# Tuning an antibody against a rhodanese domain

The target, a rhodanese domain-containing protein from Bacillota: MNTISIYELKKISSPIIIDIRDNYSYSISHVKNAINIPYYNLLNNYSHYLNKNKRYYLYCEEGKQSLEISKRLNAFGYDTLSITGGFISFK

The starting antibody Fv: VH: EVQLVESGGSVVQPGRALRLSCAASGITLSSYVMYWVRQAPGKGLEWLGYIFPDSGKAYYADSVKGRFTISRDNSKNTLYLQMNSLRIEDTAVYYCAKESFNPYLKAIYMDVWGQGTTVTVSS VL: QSVLTQPRSVSGSPGQSVTISCTGTSSDPEIDFSFSWYQQHPGKAPKFMIYDVRRRPSGVPDRFSGSKSGNTASLIISGLQAEDEADYYCSSVNEGRLRVFGGGTQLTVL

A model of the two together, with the target as the first chain:
């Protein structure tokens, strides 16, 4: 519904991936090519960052916060999916 | 000028405990991630663990988890490494190091190191 | 658990260039890891040299540079000088997101 598994994500050509963790966590390591938009920046300014004509794949550390914000953004007409299990699941 | 000075290294027998100190000047320790790193004679650098600012939560390498504890005393601006159940393989020079984080460059590295303090575990 | 692999030693003559490689974990090619490099002279503490790719602090000569391709980082030292003779360590994070060091590379200037 609002989620995608990593297995399914790997089948998508050139996915737009957003890391919603803080700058520090992103700087340590992140999913290759992910764009860092911390949770509160995205929540407060999503129309600045997102286009309703594009699909975005969001992750946080464990998947809970990204699911919450994905549901909110989709209620506003955006097209987003939360990556199940978050960054930890990419290990 | 930021300086870190380790102290408390000595010669001890296996099974004993020892506490190392890392006194900081030029910074407020509680504002930075701080690391302990050791180097056995003729060997490379080994990360031991770190302590987060604000929360003071610490994380450890598997080789020392359960035996070593990292703490700090903010009033003395001093970082500590409590080493229990010391083993011969813990013989090393012990360094403390300060993390530097630049959120604009998204860069994290250990920019300031102490001179080291030597621990020798010998029967 | 994954480790950082460095050559045990490299050598070069004054004025030449040398490259020291650091190969990180291959267990997750989908993760972008940061790398940093440290120089250590005998009996001295390590000194930070390079963060990631081409980020040198003030006071480190511009003949020190870095590169990264895949999970391999490289430290490149051009115009080799006698004082560059030291041990060099790379650092990154492992699969458990714990900071790790490579085994170190001894650079000899002949």
């Amino acid at each position: 519904m609002n989620t995608i598994s990593i297995y399914e994500l790997k089948k998508i050509s050139s996915p737009i991936i957003i890391d919603i963790r803080d700058n520090y966590s992103y700087s340590i390591s992140h999913v290759k090519n992910a764009i860092n938009i911390p949770y509160y920046n995205l929540l407060n300014n999503y129309s600045h960052y997102l286009n309703k004509n594009k699909r975005y794949y969001l992750y946080c550390e464990e998947g809970k916060q990204s699911l919450e914000i994905s549901k909110r953004l989709n209620a506003f007409g955006y097209d987003t999916l939360s990556i199940t299990g978050g960054f930890i699941s990419f290990k | 000028e930021v300086q870190l000075v380790e102290s408390g290294g000595s010669v001890v027998q296996p099974g004993r405990a020892l506490r190392l100190s890392c006194a900081a000047s030029g910074i407020t320790l509680s504002s930075y991630v701080m690391y302990w790193v050791r180097q056995a004679p003729g060997k490379g650098l080994e990360w031991l663990g770190y302590i987060f600012p604000d929360s003071g939560k610490a994380y450890y390498a598997d080789s020392v988890k359960g035996r070593f504890t990292i703490s700090r005393d903010n009033s003395k601006n001093t970082l500590y490494l409590q080493m229990n159940s010391l083993r011969i393989e813990d013989t090393a020079v012990y360094y403390c190091a300060k993390e530097s984080f630049n959120p604009y460059l998204k860069a994290i590295y250990m920019d300031v190191w102490g001179q080291g303090t030597t621990v020798t575990v010998s029967s | 658990q994954s480790v950082l692999t460095q050559p045990r030693s490299v050598s070069g003559s004054p004025g030449q260039s040398v490259t020291i490689s650091c190969t990180g974990t291959s267990s997750d090619p989908e993760i972008d890891f940061s790398f940093s490099w440290y120089q250590q002279h005998p009996g001295k503490a390590p000194k930070f040299m390079i963060y990631d790719v081409r980020r040198r602090p003030s006071g480190v000569p511009d003949r020190f540079s870095g590169s990264k391709s895949g999970n391999t980082a490289s430290l490149i030292i051009s115009g080799l000088q006698a004082e560059d003779e030291a041990d060099y360590y790379c650092s990154s994070v492992n699969e458990g997101r714990l900071r790790v060091f490579g085994g170190g590379t001894q650079l000899t200037v002949l």

Numbering runs sequentially along each chain, and antibody residues are marked VH or VL. VH initially gathers around target Tyr24, Tyr26 and Ser27, and both chains meet target Ile28. VL covers the target's Ser29–Lys32 loop and reaches its Lys10, Glu61, Phe87 and Phe90.

Every structure and every verdict on binding here is computed, not measured. Each round modifies the baseline, the best design so far.

## Round 1: VL Asp32 to Trp, Phe33 to Tyr, Val93 to Glu

If we introduce these swaps, does binding go down?

Prediction: Yes, it drops.

VL Asp32 lay against target His30 and Lys32, VL Phe33 against target Ser29, and VL Val93 against target Ile28. The variant has no reliable pose. Tryptophan may crowd the loop, or glutamate may suit the oily isoleucine poorly. The baseline stays.

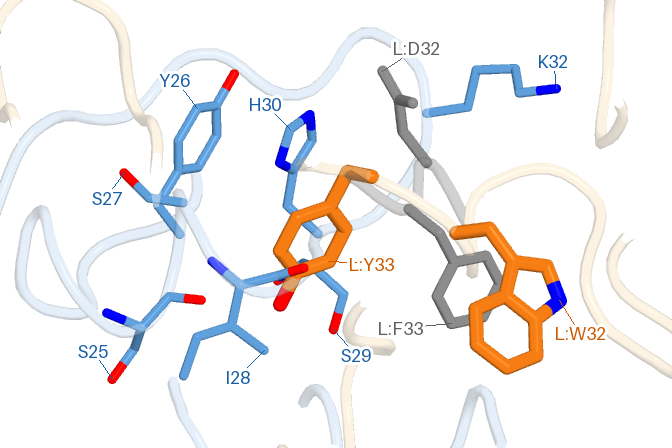
VL Asp32 to Trp and Phe33 to Tyr, overlaid on the earlier pose near target Ser29, His30 and Lys32, with old side chains gray, new ones orange and target residues blue. Here and below, any dashes link polar atoms that lie close in one sampled model; some don't hold up in repeat predictions, and the text doesn't count them.

## Round 2: VH Phe101 to Tyr; VL Ser27 to Phe, Phe33 to Lys

Does this variant become less sticky toward the target?

Prediction: Yes, less sticky.

VH Phe101 rested on target Asn23 and Tyr24, while VL Ser27 only grazed target Lys91. Lysine at VL 33 removes the ring covering target Ser29, a possible cost, but no trustworthy pose emerges to show it. The swaps are dropped.

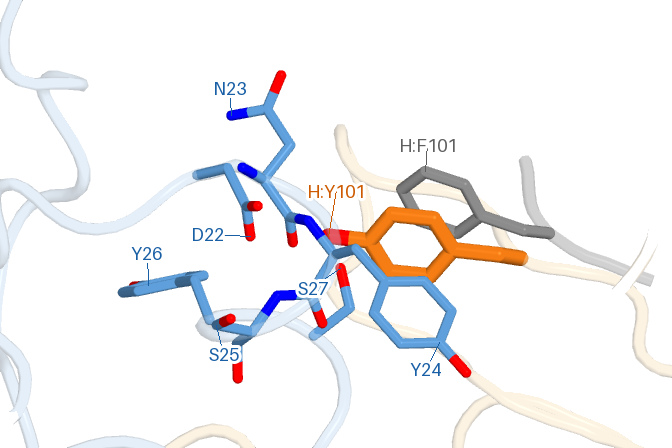
VH Phe101 to Tyr, overlaid on the earlier pose near target Asn23 and Tyr24.

## Round 3: VL Val93 to His

If we make this swap, do we lose affinity?

Prediction: No, we gain it.

Like valine, histidine leans on target Ile28, and its larger ring may fill the space better. Nearby, VL Ser34 gains a hydrogen bond to the backbone of target Ser27, and VH Lys106 settles against that serine. The swap is kept.

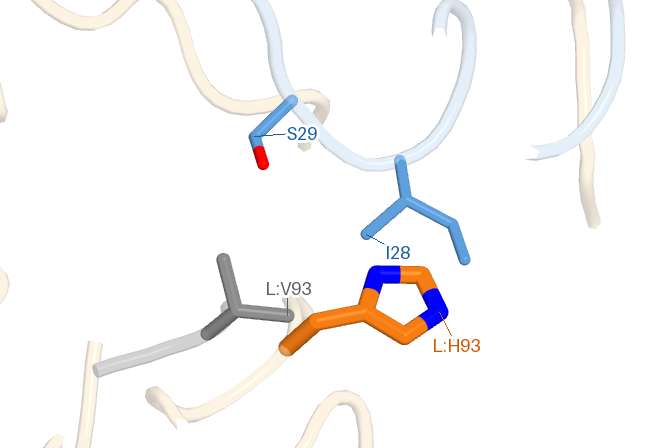
VL Val93 to His beside target Ile28 and Ser29.

## Round 4: VH Lys106 to Arg; VL Asp32 to Thr, Ser34 to Ala

How do these swaps change binding?

Prediction: They erode it sharply.

VH Lys106 lay along target Tyr26 and Ser27, and VL Asp32 paired backbones with target His30. Alanine lacks the hydroxyl that VL Ser34 offered target Ser27. With the pose uncertain, no single swap can be blamed, and none is kept.

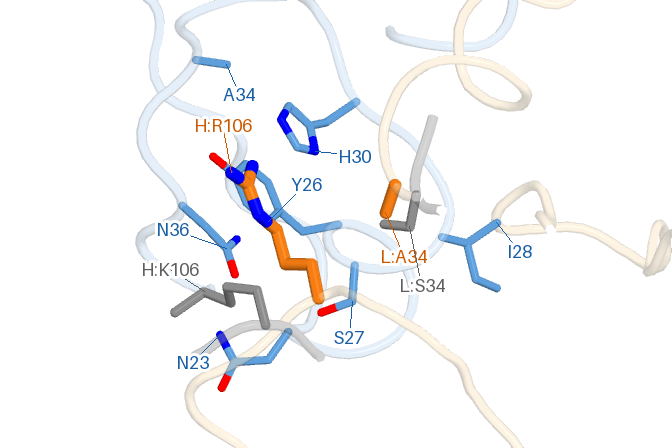
VH Lys106 to Arg and VL Ser34 to Ala, overlaid on the earlier pose near target Tyr26, Ser27 and Ile28.

## Round 5: VL Pro29 to Asp, Glu30 to Trp, Phe33 to Tyr

With these swaps, does binding go down?

Prediction: No, it goes up.

VL Glu30 formed a salt bridge with target Lys10. Tryptophan instead spreads over target Leu9, Lys10, Val31 and Phe90, keeping the backbone bond to Lys32, although VL Ile31 loses touch with target Val31. Burying this largely oily patch plausibly outweighs an exposed charge pair.

VL Asp29 adds a backbone hydrogen bond with target Lys32, VL Glu95 gains one with target Lys91, and VL Tyr33 still covers target Ser29. All three swaps enter the baseline.

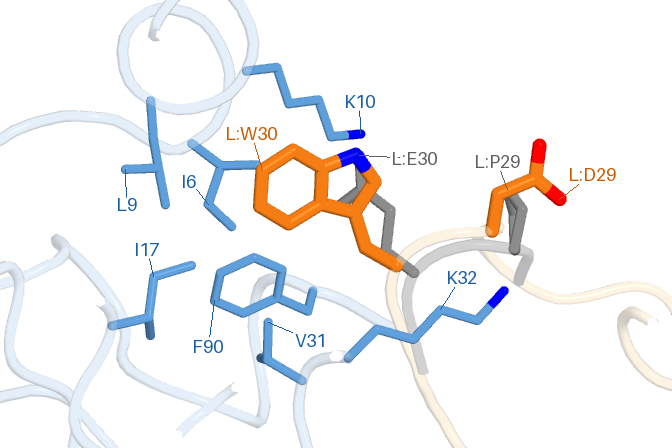
VL Glu30 to Trp and Pro29 to Asp near target Leu9, Lys10, Val31, Lys32 and Phe90.

## Round 6: VH Glu99 to Asp, Pro103 to Ala; VL Arg97 to Ile

Is this binder less sticky?

Prediction: Yes, much less.

VH Glu99 hydrogen-bonded to target Tyr24, which the shorter aspartate may not reach. VH Pro103 brushed target Asn23, and isoleucine cannot reproduce the salt bridge from VL Arg97 to target Glu61. No dependable pose separates these possibilities. The baseline stays.

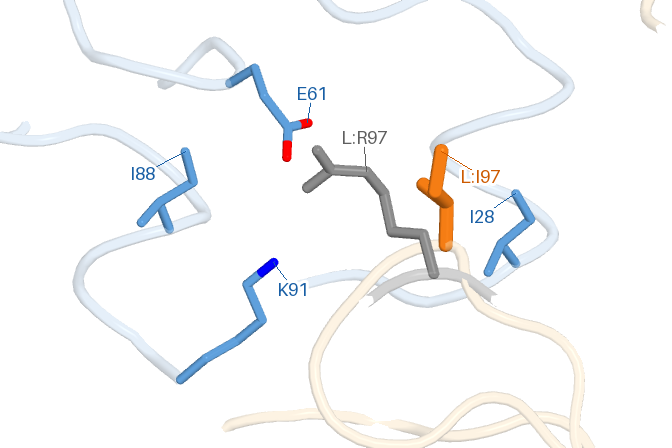
VL Arg97 to Ile near target Ile28, Glu61 and Lys91.

## Round 7: VH Val33 to Asn, Lys106 to Arg; VL Arg97 to Asp

Do these swaps cost affinity?

Prediction: No, we gain it.

VH Asn33 hydrogen-bonds to target Tyr24, which valine only skimmed. VH Arg106 keeps lysine's contacts and adds a hydrogen bond to target Asn36, so arginine alone probably does not explain round 4.

VL Asp97 trades the salt bridge with target Glu61 for one with target Lys91 and touches target Ile28, though it sits near Glu61's like charge. The three go forward together.

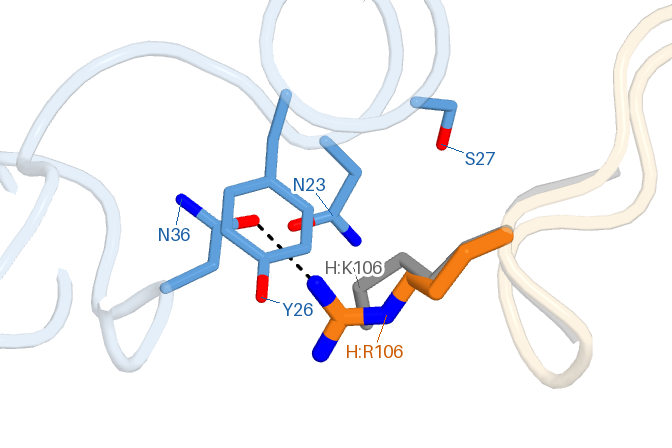
VH Lys106 to Arg beside target Tyr26, Ser27 and Asn36.

## Round 8: VH Ala58 to Thr; VL Ser34 to Pro

What does this pair do to binding?

Prediction: It boosts it.

VH 58 makes no lasting contact either way. Proline gives up VL Ser34's hydrogen bonds to target Ser27 and Ile28 and only lightly touches that stretch, yet its rigid ring may brace the antibody loop.

Elsewhere, VL Asp32 gains a hydrogen bond to target His30, VH Arg106 one to the backbone of target Asn36, and VH Pro103 meets target Asn23. VL Asp97 is no longer close to target Glu61. Both swaps are kept.

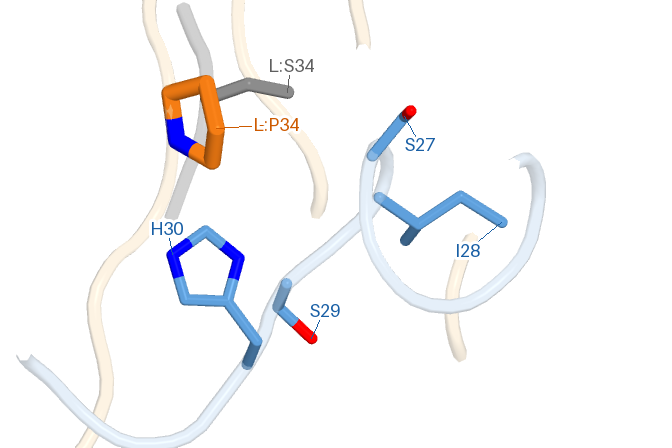
VL Ser34 to Pro beside target Ser27, Ile28, Ser29 and His30.

## Round 9: VH Asn33 to Ser; VL Trp30 to Tyr, Asp97 to Met

If we introduce these, does binding go down?

Prediction: Yes, it drops steeply.

No convincing pose is found. Serine may fall short of target Tyr24, tyrosine offers less surface to the target's Leu9 patch, and methionine cannot form a salt bridge with target Lys91. The baseline stays.

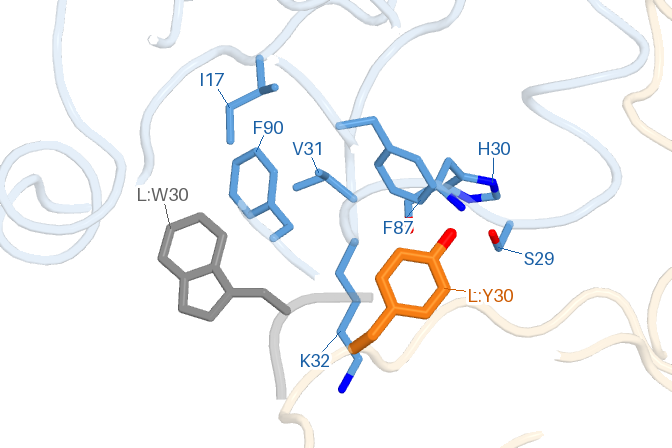
VL Trp30 to Tyr, overlaid on the earlier pose near target Val31, Lys32 and Phe90.

## Round 10: VL Asn94 to Asp

Does the binder become less sticky?

Prediction: No, about equally sticky.

Neither residue holds a contact with the target, so the added charge seems to matter little. VL Asn94 remains.

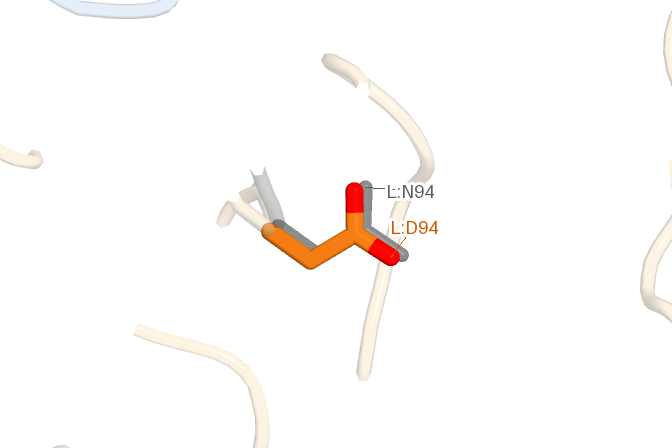
VL Asn94 to Asp, with no target residue close enough to draw.

## Round 11: VL Asp28 to Ser, Tyr33 to Gln, Asp97 to Gly

Do we lose affinity here?

Prediction: Yes, it falls a long way.

VL Asp28 only grazed target Lys10 and Phe90. The other swaps remove the ring over target Ser29 and the side chain meeting target Ile28 and Lys91. Either loss could matter, but the pose is too uncertain to say. None is kept.

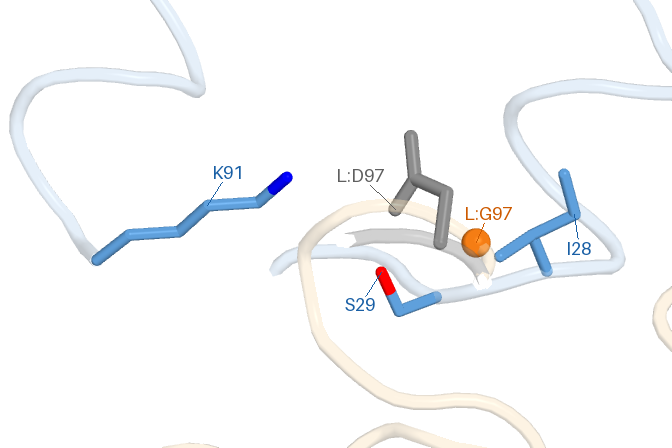
VL Asp97 to Gly, overlaid on the earlier pose near target Ile28 and Lys91.

## Round 12: VH Phe52 to Arg, Arg106 to Lys; VL Asp97 to Tyr

How does this trio change binding?

Prediction: It erodes it heavily.

VH Lys106 loses arginine's hydrogen bonds to target Asn36, and VL Asp32 loses its added bond to target His30. VH 52 has no stable contact before or after.

VL Tyr97 gives up the salt bridge but hydrogen-bonds to target Arg21, Glu61 and Lys91 and rests on Ile28 and Phe87. More contacts at one position need not make a better design. The baseline stays.

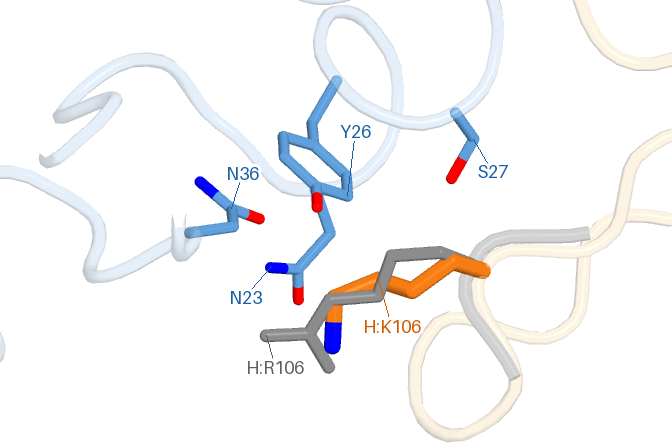
VH Arg106 to Lys beside target Tyr26, Ser27 and Asn36.

## Round 13: VH Leu29 to Val; VL Phe35 to Lys, Gly96 to Asn

Does binding go down with these swaps?

Prediction: No, it goes up.

None of these positions steadily touches the target, before or after, so contacts do not explain the gain. All three are carried forward.

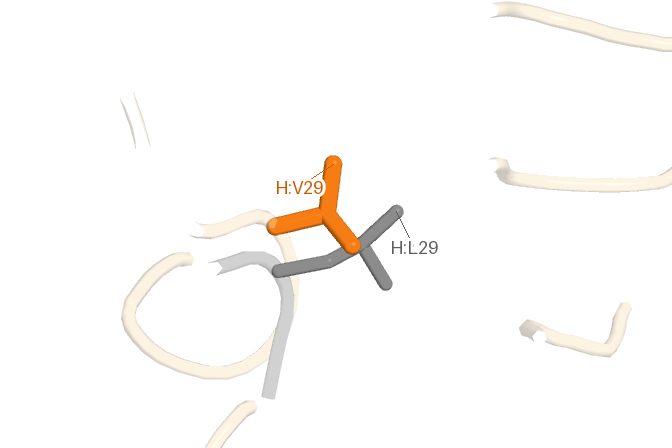
VH Leu29 to Val, with no target residue close enough to draw.

## Round 14: VH Arg106 to Leu; VL Ile31 to Glu

Is this variant less sticky?

Prediction: Yes, far less.

Leucine's side chain cannot hydrogen-bond to target Asn36. Glutamate puts a charge where VL Ile31 nestled against target Phe87, Phe90 and Lys91. Either could explain why no reliable pose appears, and both are discarded.

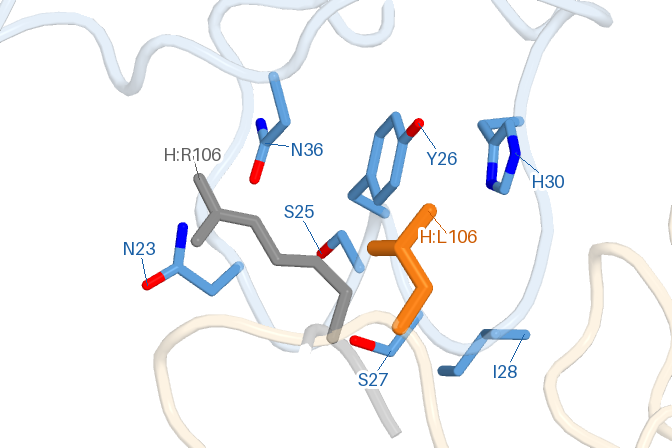
VH Arg106 to Leu, overlaid on the earlier pose near target Tyr26, Ser27 and Asn36.

## Round 15: VL Pro34 to Ser

If we restore serine, do we lose affinity?

Prediction: Yes, affinity falls.

Serine neither regains its earlier hydrogen bonds nor keeps proline's light touch on target Ser27 through His30. This lone swap shows that proline helps in this setting, perhaps by holding the loop's shape. Proline stays.

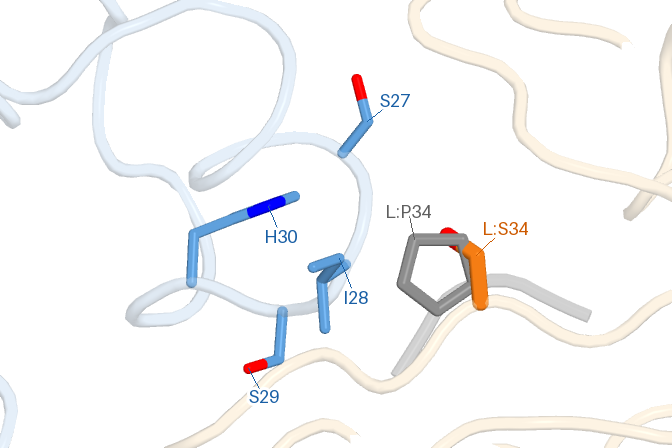
VL Pro34 to Ser near target Ser27, Ile28, Ser29 and His30.

## Round 16: VL Trp30 to Glu

How does restoring glutamate change binding?

Prediction: It erodes it severely.

The pose shifts, and glutamate finds no lasting contact, not even its original salt bridge to target Lys10. Tryptophan's cover of target Leu9, Val31 and Phe90 appears to anchor this side of the interface, and it stays.

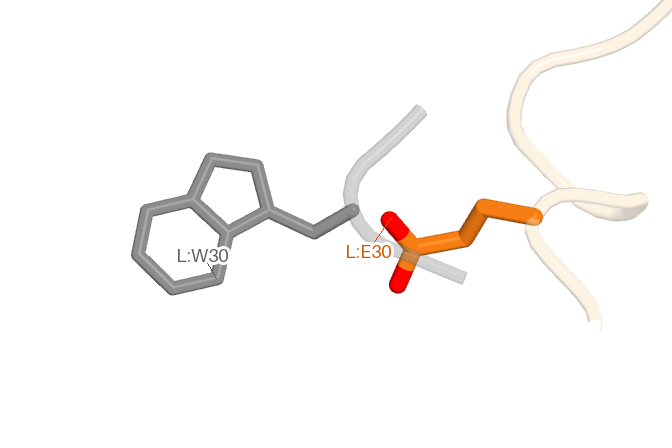
VL Trp30 to Glu, with the old binder overlaid on the new pose and no target residue close enough to draw.

## What the target wants

The best design comes from round 13 and also carries the swaps from rounds 3, 5, 7 and 8. It has a confidently modelled interface and is predicted to bind far better than the start.

Its sequence: VH: EVQLVESGGSVVQPGRALRLSCAASGITVSSYNMYWVRQAPGKGLEWLGYIFPDSGKTYYADSVKGRFTISRDNSKNTLYLQMNSLRIEDTAVYYCAKESFNPYLRAIYMDVWGQGTTVTVSS VL: QSVLTQPRSVSGSPGQSVTISCTGTSSDDWIDYPKSWYQQHPGKAPKFMIYDVRRRPSGVPDRFSGSKSGNTASLIISGLQAEDEADYYCSSHNENDLRVFGGGTQLTVL

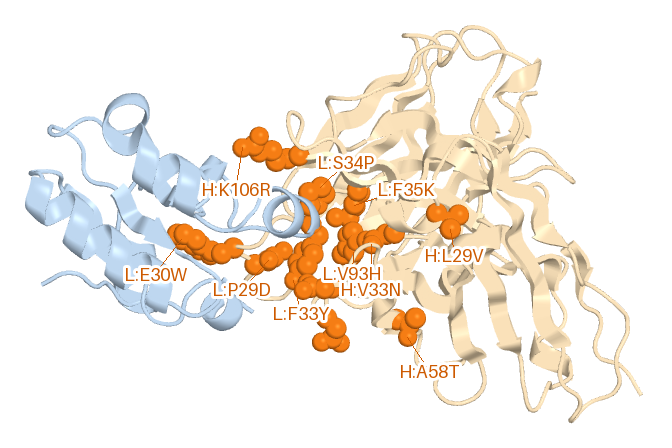
The final complex, with the target pale blue, the binder pale orange and side chains that differ from the start as orange spheres.

The predictions favor tryptophan at VL 30 over the target's Leu9, Val31 and Phe90 patch, histidine at VL 93 against target Ile28, and rigid proline at VL 34. Single swaps support each choice.

The remaining preferences rest on grouped swaps and modelled contacts. Target Tyr24 takes hydrogen bonds from VH Asn33 and Glu99, with hydrophobic cover from VH Phe101 and Ile108. Long, polar VH Arg106 spans target Tyr26 and Asn36. VL Ile31 meets the target's phenylalanines, VL Asp32 and Tyr33 hold its Ser29–Lys32 loop, and acidic VL Asp97 pairs with its Lys91.

The predictions argue against glutamate at VL 30 and, more tentatively, against a charge at VL 31, removing the ring at VL 33, or shortening the side chains that reach target Tyr24 and Asn36.